User: The target is [Ribosomal protein bS18]-alanine N-acetyltransferase from Lachnospiraceae.

Target sequence: MEIRKMEETDIDQVEKIENEIFSMPWTRKDFMDSITNSNQLYVVAVKENEVLGYCGLWNVAGEGQITNVAVKKTVRNQKIGFQMLSYLIKWGMQEKITAFTLEVRESNKPAIHLYKKLGFRAEGLRKNFYEKPKEDAVIMWKYSEDTDINYH

Starting minibinder sequence: MKEVIKESLEEIKELLEKGENFKEVIRLMTWVFRDMMRMKEVRDEENQSRLYDLKERFMELAVIFGNTGSISEEEIEEFIEIADDLIEILN

Computed backbone of the complex, before any changes:
């Protein structure tokens, strides 16, 4: 299994996964815009030319806002998600990102557990952020200082 | 969803008019774009093109702020224009 930067040739498979997982999926144009934008980082997990999952972020003023985290239903395990997000975070730090943030359903305990293993901490709540069903989002943050070095 | 986003856009405009908390402006605006890109009810072909154009302008302003730590008066005006155009799309 290889973790690498998302490319245009991945997008057909990425879109299929997106449509299977999300009730309000991104379009092909959204993914094309993302991979052609220098401030957006997108990653795929690939095995034998099959995309197994993807994730990405928007680098906004040195803060990485994670936008998508998806693994195919047939191969779901936290190891693929962990490996993709580890790659994304490492790449983001190379791009001078100093903090990372994401939203997750309060009820999604497996995802919250995964994010905590990656060094994210729950720091806030957005009430009724999710629909179908209505649910609060936990806002989680990871700071590059917490894992490593003094930037001074 | 529309009303929460409109409230965020009004908060953004208030912060910009006061000349305060530009980092919070950028965070709020980023959330607005992420939310609107998933809203089918505002994403007809015309609005989708407008959203992409506005997002590109926003991201360029965010890069300037990230590099300099400040926002000029012309850049504040452009942020407000972006916020107003987003409100228009929501109407």
């Amino acid at each position: 299994m290889e973790i690498r930067k998302m490319e245009e040739t991945d997008i057909d498979q990425v879109e299929k996964i997106e449509n299977e997982i999300f009730s309000m999926p991104w379009t092909r144009k959204d993914f094309m815009d993302s991979i052609t934008n220098s401030n957006q980082l997108y990653v795929v997990a690939v095995k034998e030319n099959e995309v197994l999952g993807y994730c990405g972020l928007w680098n906004v003023a040195g803060e990485g806002q994670i936008t998508n985290v998806a693994v195919k239903k047939t191969v779901r395990n936290q190891k693929i998600g962990f490996q993709m997000l580890s790659y994304l975070i490492k790449w983001g730090m190379q791009e001078k990102i100093t903090a990372f943030t994401l939203e997750v359903r309060e009820s999604n305990k497996p995802a919250i557990h995964l994010y905590k293993k990656l060094g994210f901490r729950a720091e806030g709540l957005r009430k009724n952020f999710y629909e179908k069903p209505k649910e609060d989002a936990v806002i989680m943050w990871k700071y590059s200082e917490d894992t490593d070095i003094n930037y001074h | 969803m529309k009303e929460v986003i409109k409230e965020s856009l009004e908060e953004i405009k208030e912060l910009l008019e006061k000349g305060e908390n530009f980092k919070e402006v950028i965070r709020l605006m980023t959330w607005v774009f992420r939310d609107m890109m998933r809203m089918k009810e505002v994403r007809d072909e015309e609005n989708q093109s407008r959203l992409y154009d506005l997002k590109e302008r926003f991201m360029e302003l965010a890069v300037i702020f990230g590099n300099t730590g400040s926002i000029s008066e012309e850049e504040i005006e452009e942020f407000i224009e972006i916020a107003d155009d987003l409100i228009e799309i929501l109407n």

Advisor: Every structure and binding outcome discussed here is a computational prediction, not a measurement.

User: What do F33→I and F65→M do to the binder?

Advisor: Predicted affinity is essentially unchanged. Isoleucine rests against the target's W58 as F33 in helix 2 did, suggesting that this contact needs no aromatic ring. In helix 3, methionine gives up the contact F65 had with the target's A61. Elsewhere, the backbone of binder M1 gains a hydrogen bond to target E131, while binder D35 loses its salt bridge to target R126. The starting design remains the best design so far.

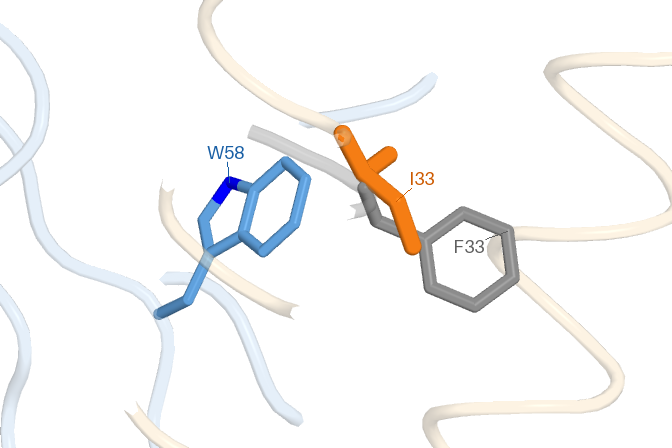
F33→I beside the target's W58, with the old side chain in gray, the new one in orange and target residues in blue. Each close-up shows one of several predicted models, with close polar atoms joined by dashes; the text counts only contacts that most of the models share.

User: What about T30→Y with R34→H?

Advisor: This variant is expected to reduce affinity, and is set aside. It has no reliable modelled pose, so only the old contacts offer clues. In helix 2, T30 fits against the target's W58, V60 and Q65. R34 lies along target W58 and T67, hydrogen-bonds to Q65 and the I66 backbone, and forms a salt bridge with E103. Tyrosine may be too bulky, or histidine too short and too weakly charged.

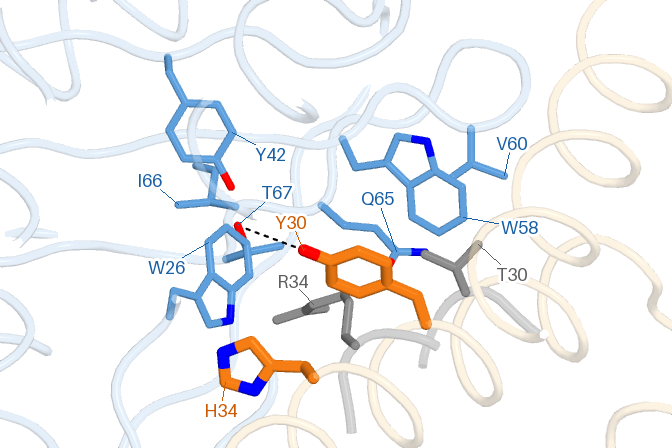
T30→Y and R34→H near the target's W58, V60, Q65, I66 and T67.

User: How do F33→W, R43→N and K55→F fare together?

Advisor: Predicted affinity falls, so none is kept. The variant's placement is uncertain. Originally, binder F33 and K55 both lean on the target's W58, and K55 also pairs with target D33, while the loop residue R43 has no lasting contact. Larger rings could crowd W58, and phenylalanine cannot replace lysine's charge.

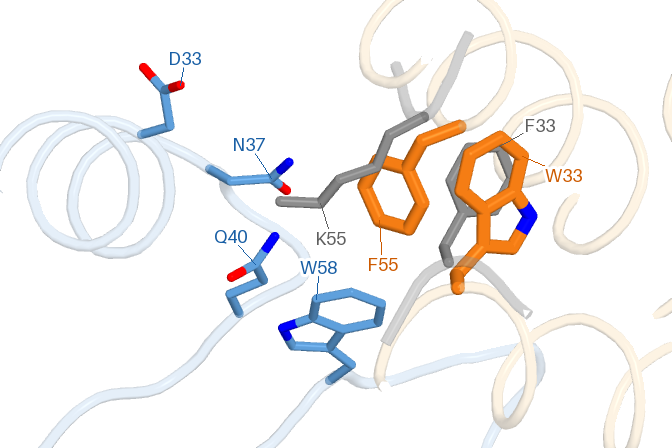
K55→F and F33→W with the target's D33, N37, Q40 and W58.

User: And T30→L with R38→L?

Advisor: Predicted affinity is far lower, with no dependable pose, and both changes are dropped. R38, in helix 2, normally forms a salt bridge with the target's E18, hydrogen-bonds to its M24 backbone and lies against its W26. Leucine can supply neither polar interaction. At binder position 30, it may also fit poorly where the smaller threonine sat.

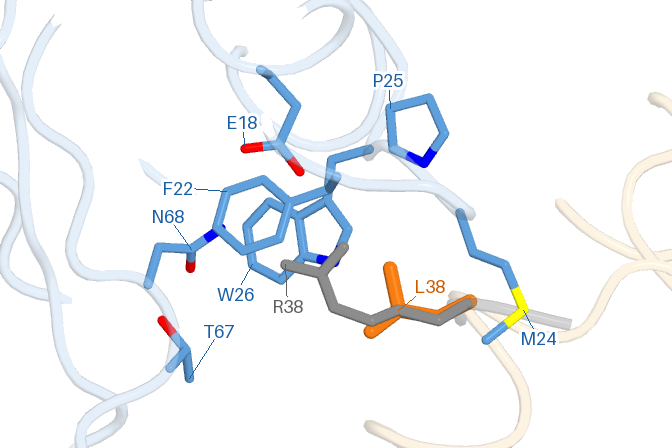
R38→L near the target's E18, M24 and W26, with the variant superimposed on the earlier design's pose.

User: What happens with K23→P, R38→Q and G66→N?

Advisor: Together they are expected to reduce affinity, and the starting design stays ahead. No clear binding arrangement emerges. Proline removes the lysine that touched the target's E63 and could distort helix 2. Glutamine lacks the charge R38 offered target E18, and asparagine adds bulk where G66 just grazed target A61. Any of these could contribute.

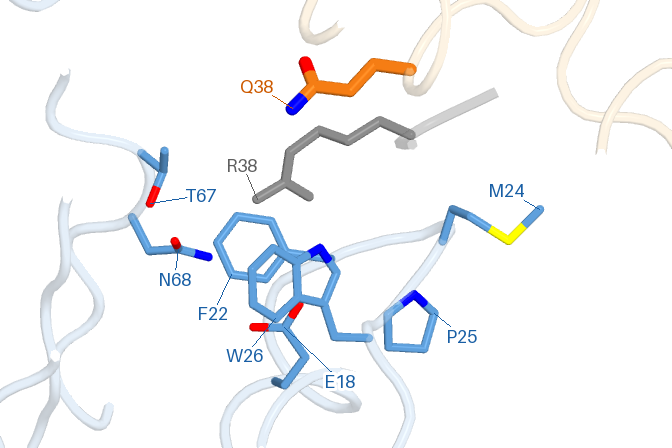
R38→Q with the target's E18, F22, M24 and W26.

User: What comes of I26→V and Y52→F?

Advisor: Predicted affinity holds about level, so neither is adopted here. Valine only brushes the target's V60 and A61, which I26 in helix 2 sat against. In helix 3, losing the tyrosine hydroxyl removes hydrogen bonds to target D30, and F52 merely skims target D33. Binder W31 gains contact with target I139. Either the lost contacts matter little or that gain offsets them.

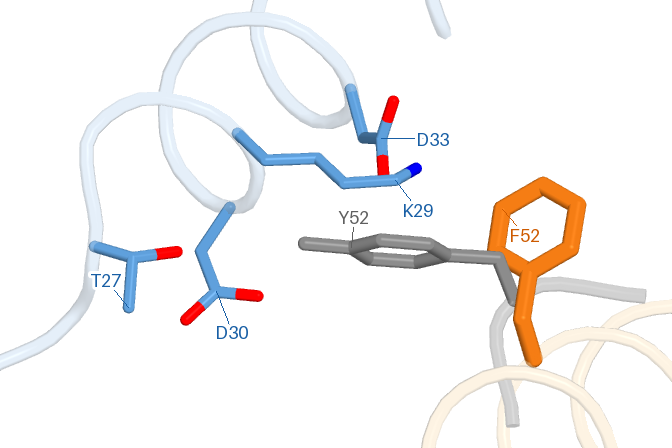
Y52→F beside the target's T27, K29, D30 and D33.

User: How about R38→D with F65→L?

Advisor: Predicted affinity falls, and the pair is discarded. Without a trustworthy pose the reason is an inference, but aspartate would put a negative charge where arginine paired with the target's negative E18. Leucine may also alter the contact binder F65 made with target A61.

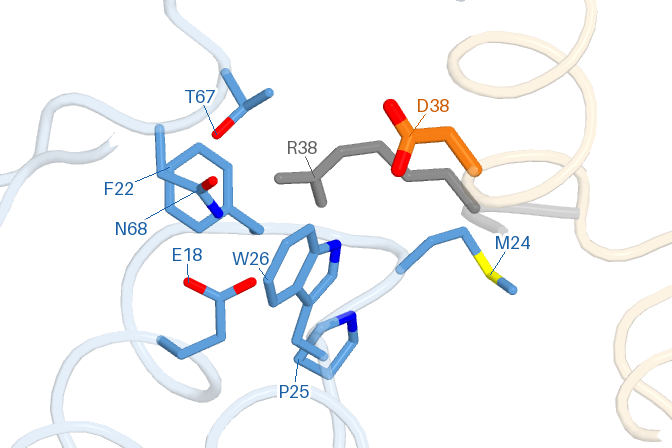
R38→D among the target's E18, M24, P25 and W26.

User: What is the effect of W31→S, Q48→M and A62→Q?

Advisor: Predicted affinity is lower, so these are left behind too. The pose is unresolved. W31 in helix 2 hydrogen-bonds to the target's Q65 and E103 and rests on its R126, a surface that serine is too small to cover. Binder Q48 and A62 hardly reach the target, making the missing tryptophan the likeliest cause, though it is not tested alone.

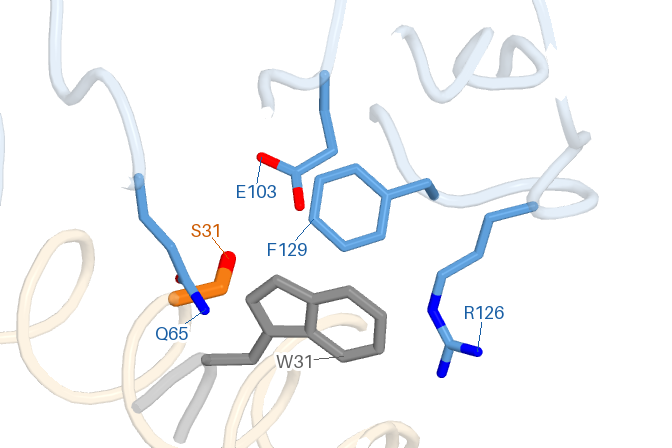
W31→S with the target's Q65, E103, R126 and F129.

User: And R34→G together with R38→K?

Advisor: Predicted affinity falls sharply, and neither is retained. The model cannot place this variant with confidence. Glycine removes the side chain that reached the target's Q65, I66 and E103, and tends to destabilize helices. Lysine preserves the charge at position 38, but may not bridge target E18 and M24 as arginine's broad tip does.

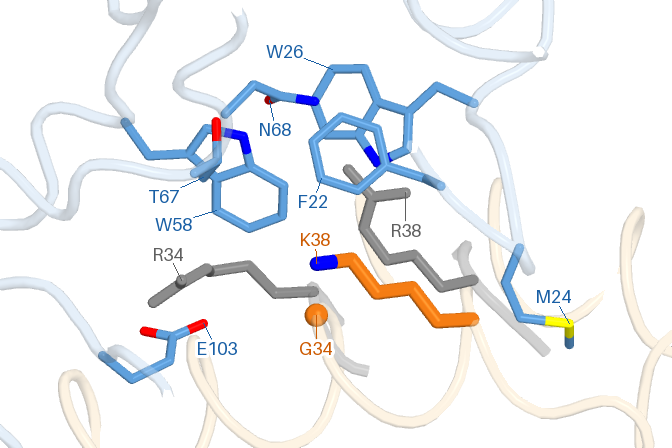
R38→K and R34→G near the target's M24, W26, W58, T67 and E103.

User: What does M59→F do on its own?

Advisor: It is expected to enhance affinity, making this the best design so far. Methionine in helix 3 lay against the target's V60, whereas phenylalanine settles against N39, Q40 and W58. A broad, rigid ring probably covers this patch more fully. Binder Y52 loses some packing on target D30, but as the only change, F59 earns the credit.

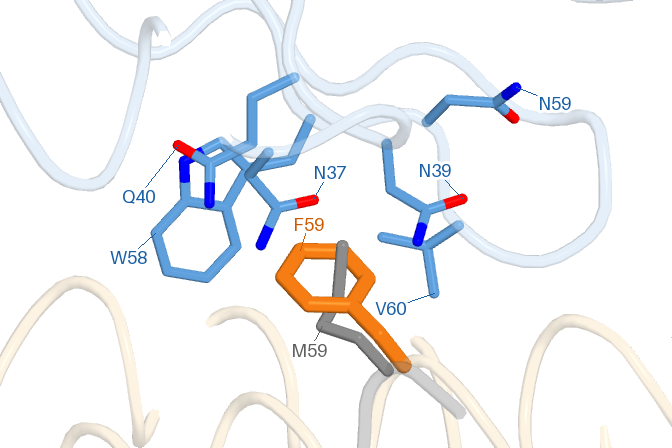
M59→F with the target's N37, N39, Q40, W58 and V60.

User: Starting from that design, what about R38→T and Y52→N?

Advisor: Predicted affinity is lower, so both original residues stay. Threonine scarcely reaches the target's M24 and W26, and the salt bridge to its E18 is gone. Asparagine loses the contacts Y52 had with target K29, D30 and D33, and binder K55 also loses its salt bridge to D33. Both replacements appear too short to span the gap.

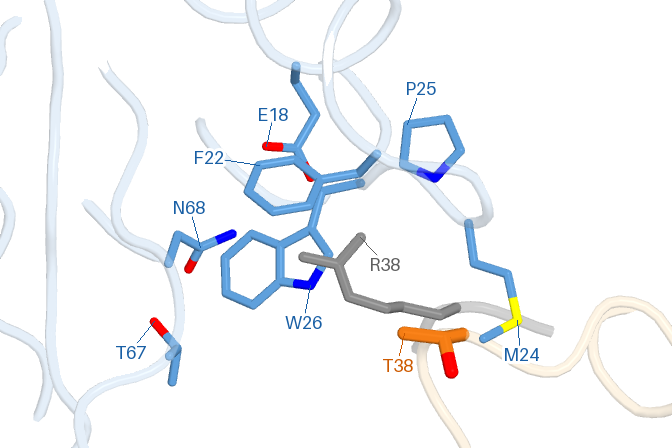
R38→T facing the target's E18, F22, M24 and W26.

User: How do K23→R and R43→K compare?

Advisor: Predicted affinity rises, and the variant becomes the best design so far. In this background K23 has a salt bridge to the target's E63. Arginine keeps it, lies against E63 and adds a hydrogen bond to the target's A61 backbone. Binder position 43 now pairs with target D30 as either arginine or lysine. The new contacts point toward R23, although the changes are not separated.

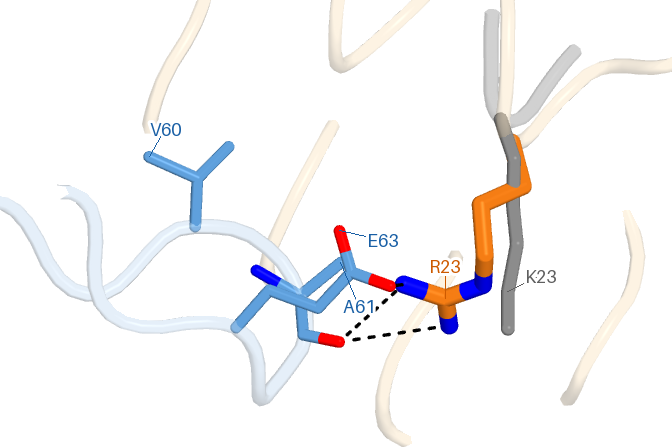
K23→R beside the target's V60, A61 and E63.

User: What follows from V4→M, I26→V and V63→D?

Advisor: The combination is expected to enhance affinity, and all three are carried forward. In helix 3, aspartate hydrogen-bonds to the target's N39, which valine only grazed, so a polar group seems to suit that spot. V26 keeps isoleucine's contact with target V60, and position 4 in helix 1 stays peripheral. Binder Q48, Y52 and K55 also gain hydrogen bonds to target T27, the K29 backbone and Q40, respectively. D63 is a plausible contributor, but its share is unknown.

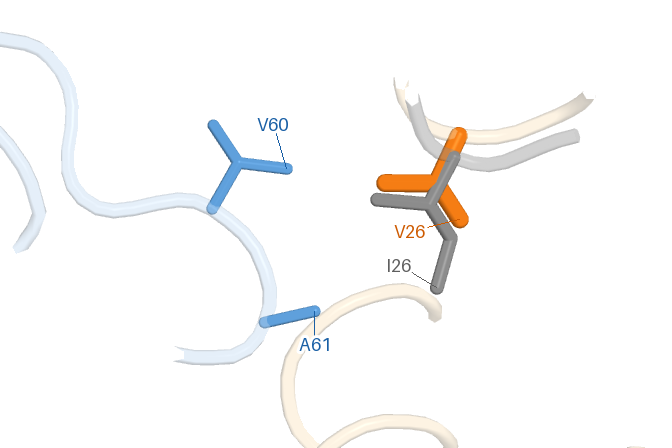
I26→V next to the target's V60 and A61.

User: And M4→N with F59→L?

Advisor: Predicted affinity falls, so M4 and F59 remain. In the best design so far, F59 spreads across the target's N37, N39, Q40, W58 and V60, while leucine holds only N39. Position 4 loses just a glancing contact with target N128. Binder K40 and F65 pick up contacts with target M24 and A61, but these apparently fail to compensate. The result fits a preference for the ring at position 59.

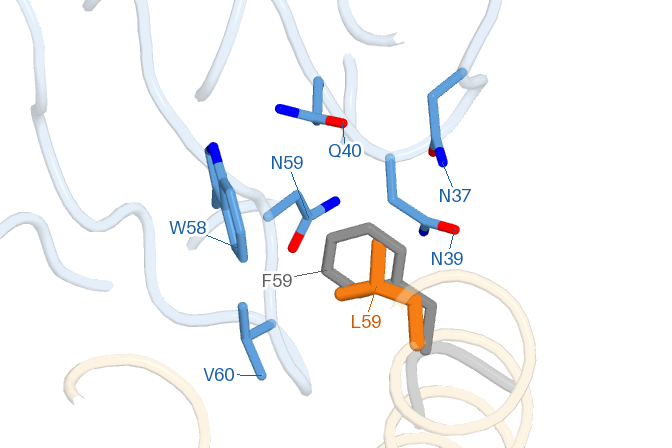
F59→L with the target's N37, N39, Q40, W58 and V60.

User: What do R34→K and L51→H give?

Advisor: Predicted affinity is higher, and both are kept. Lysine preserves arginine's contacts with the target's W58, T67, Q65 and E103, and restores the hydrogen bond to its I66 backbone, which R34 had lost in this background. Position 51 in helix 3 has no stable target contact either way. Binder W31, D35 and R38 gain packing on target I139, F129 and F22, respectively. Against that, binder V26 and T30 slip off target V60 and W58, and W31 loses its bond to Q65. Lysine may let helix 2 seat differently, though H51 could also play a part.

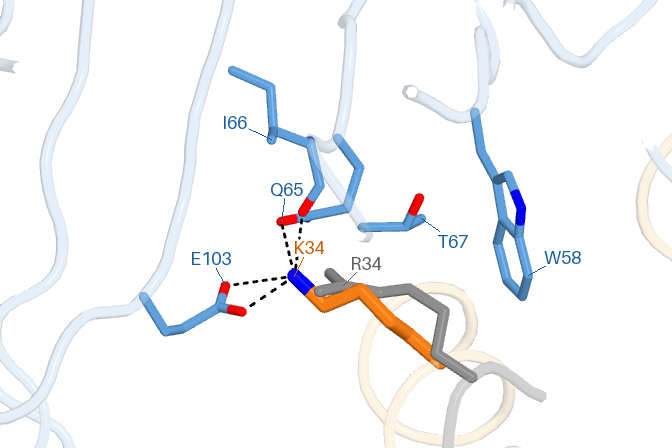
R34→K with the target's W58, Q65, I66, T67 and E103.

User: Which design is best overall?

Advisor: That last variant, which combines V4→M, K23→R, I26→V, R34→K, R43→K, L51→H, M59→F and V63→D. Its predicted affinity is far higher than the starting design's, and its interface is modelled with confidence.

Final sequence: MKEMIKESLEEIKELLEKGENFREVVRLMTWVFKDMMRMKEVKDEENQSRHYDLKERFFELADIFGNTGSISEEEIEEFIEIADDLIEILN

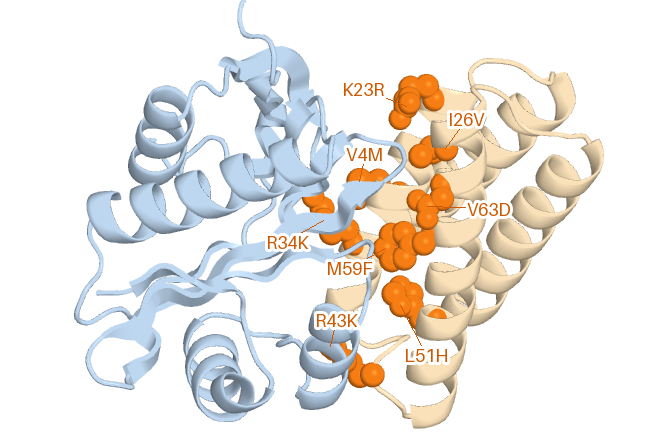
The final complex, with the target in pale blue, the binder in pale orange and side chains that differ from the start as orange spheres.

User: What does this target want from a binder?

Advisor: The predictions favor long, positive side chains along helix 2, facing the target's glutamates: R23 and R27 for E63, K34 for E103 and R38 for E18. Every variant replacing R38 has lower predicted affinity, though each includes other changes. Binder W31 covers target R126 and I139, and D35 pairs with R126.

Around the target's W58 and V60, they favor hydrophobic groups at binder positions 33, 37, 58 and 59. Phenylalanine at 59 has the clearest support, with polar D63 nearby meeting target N39. Binder positions 26, 33 and 52 appear to tolerate modest trimming.

The predictions argue against short or uncharged replacements at binder positions 34 and 38, and against shrinking W31 or F59. More tentatively, they disfavor extra bulk at 30 and 33, an aromatic ring at 55 and proline at 23.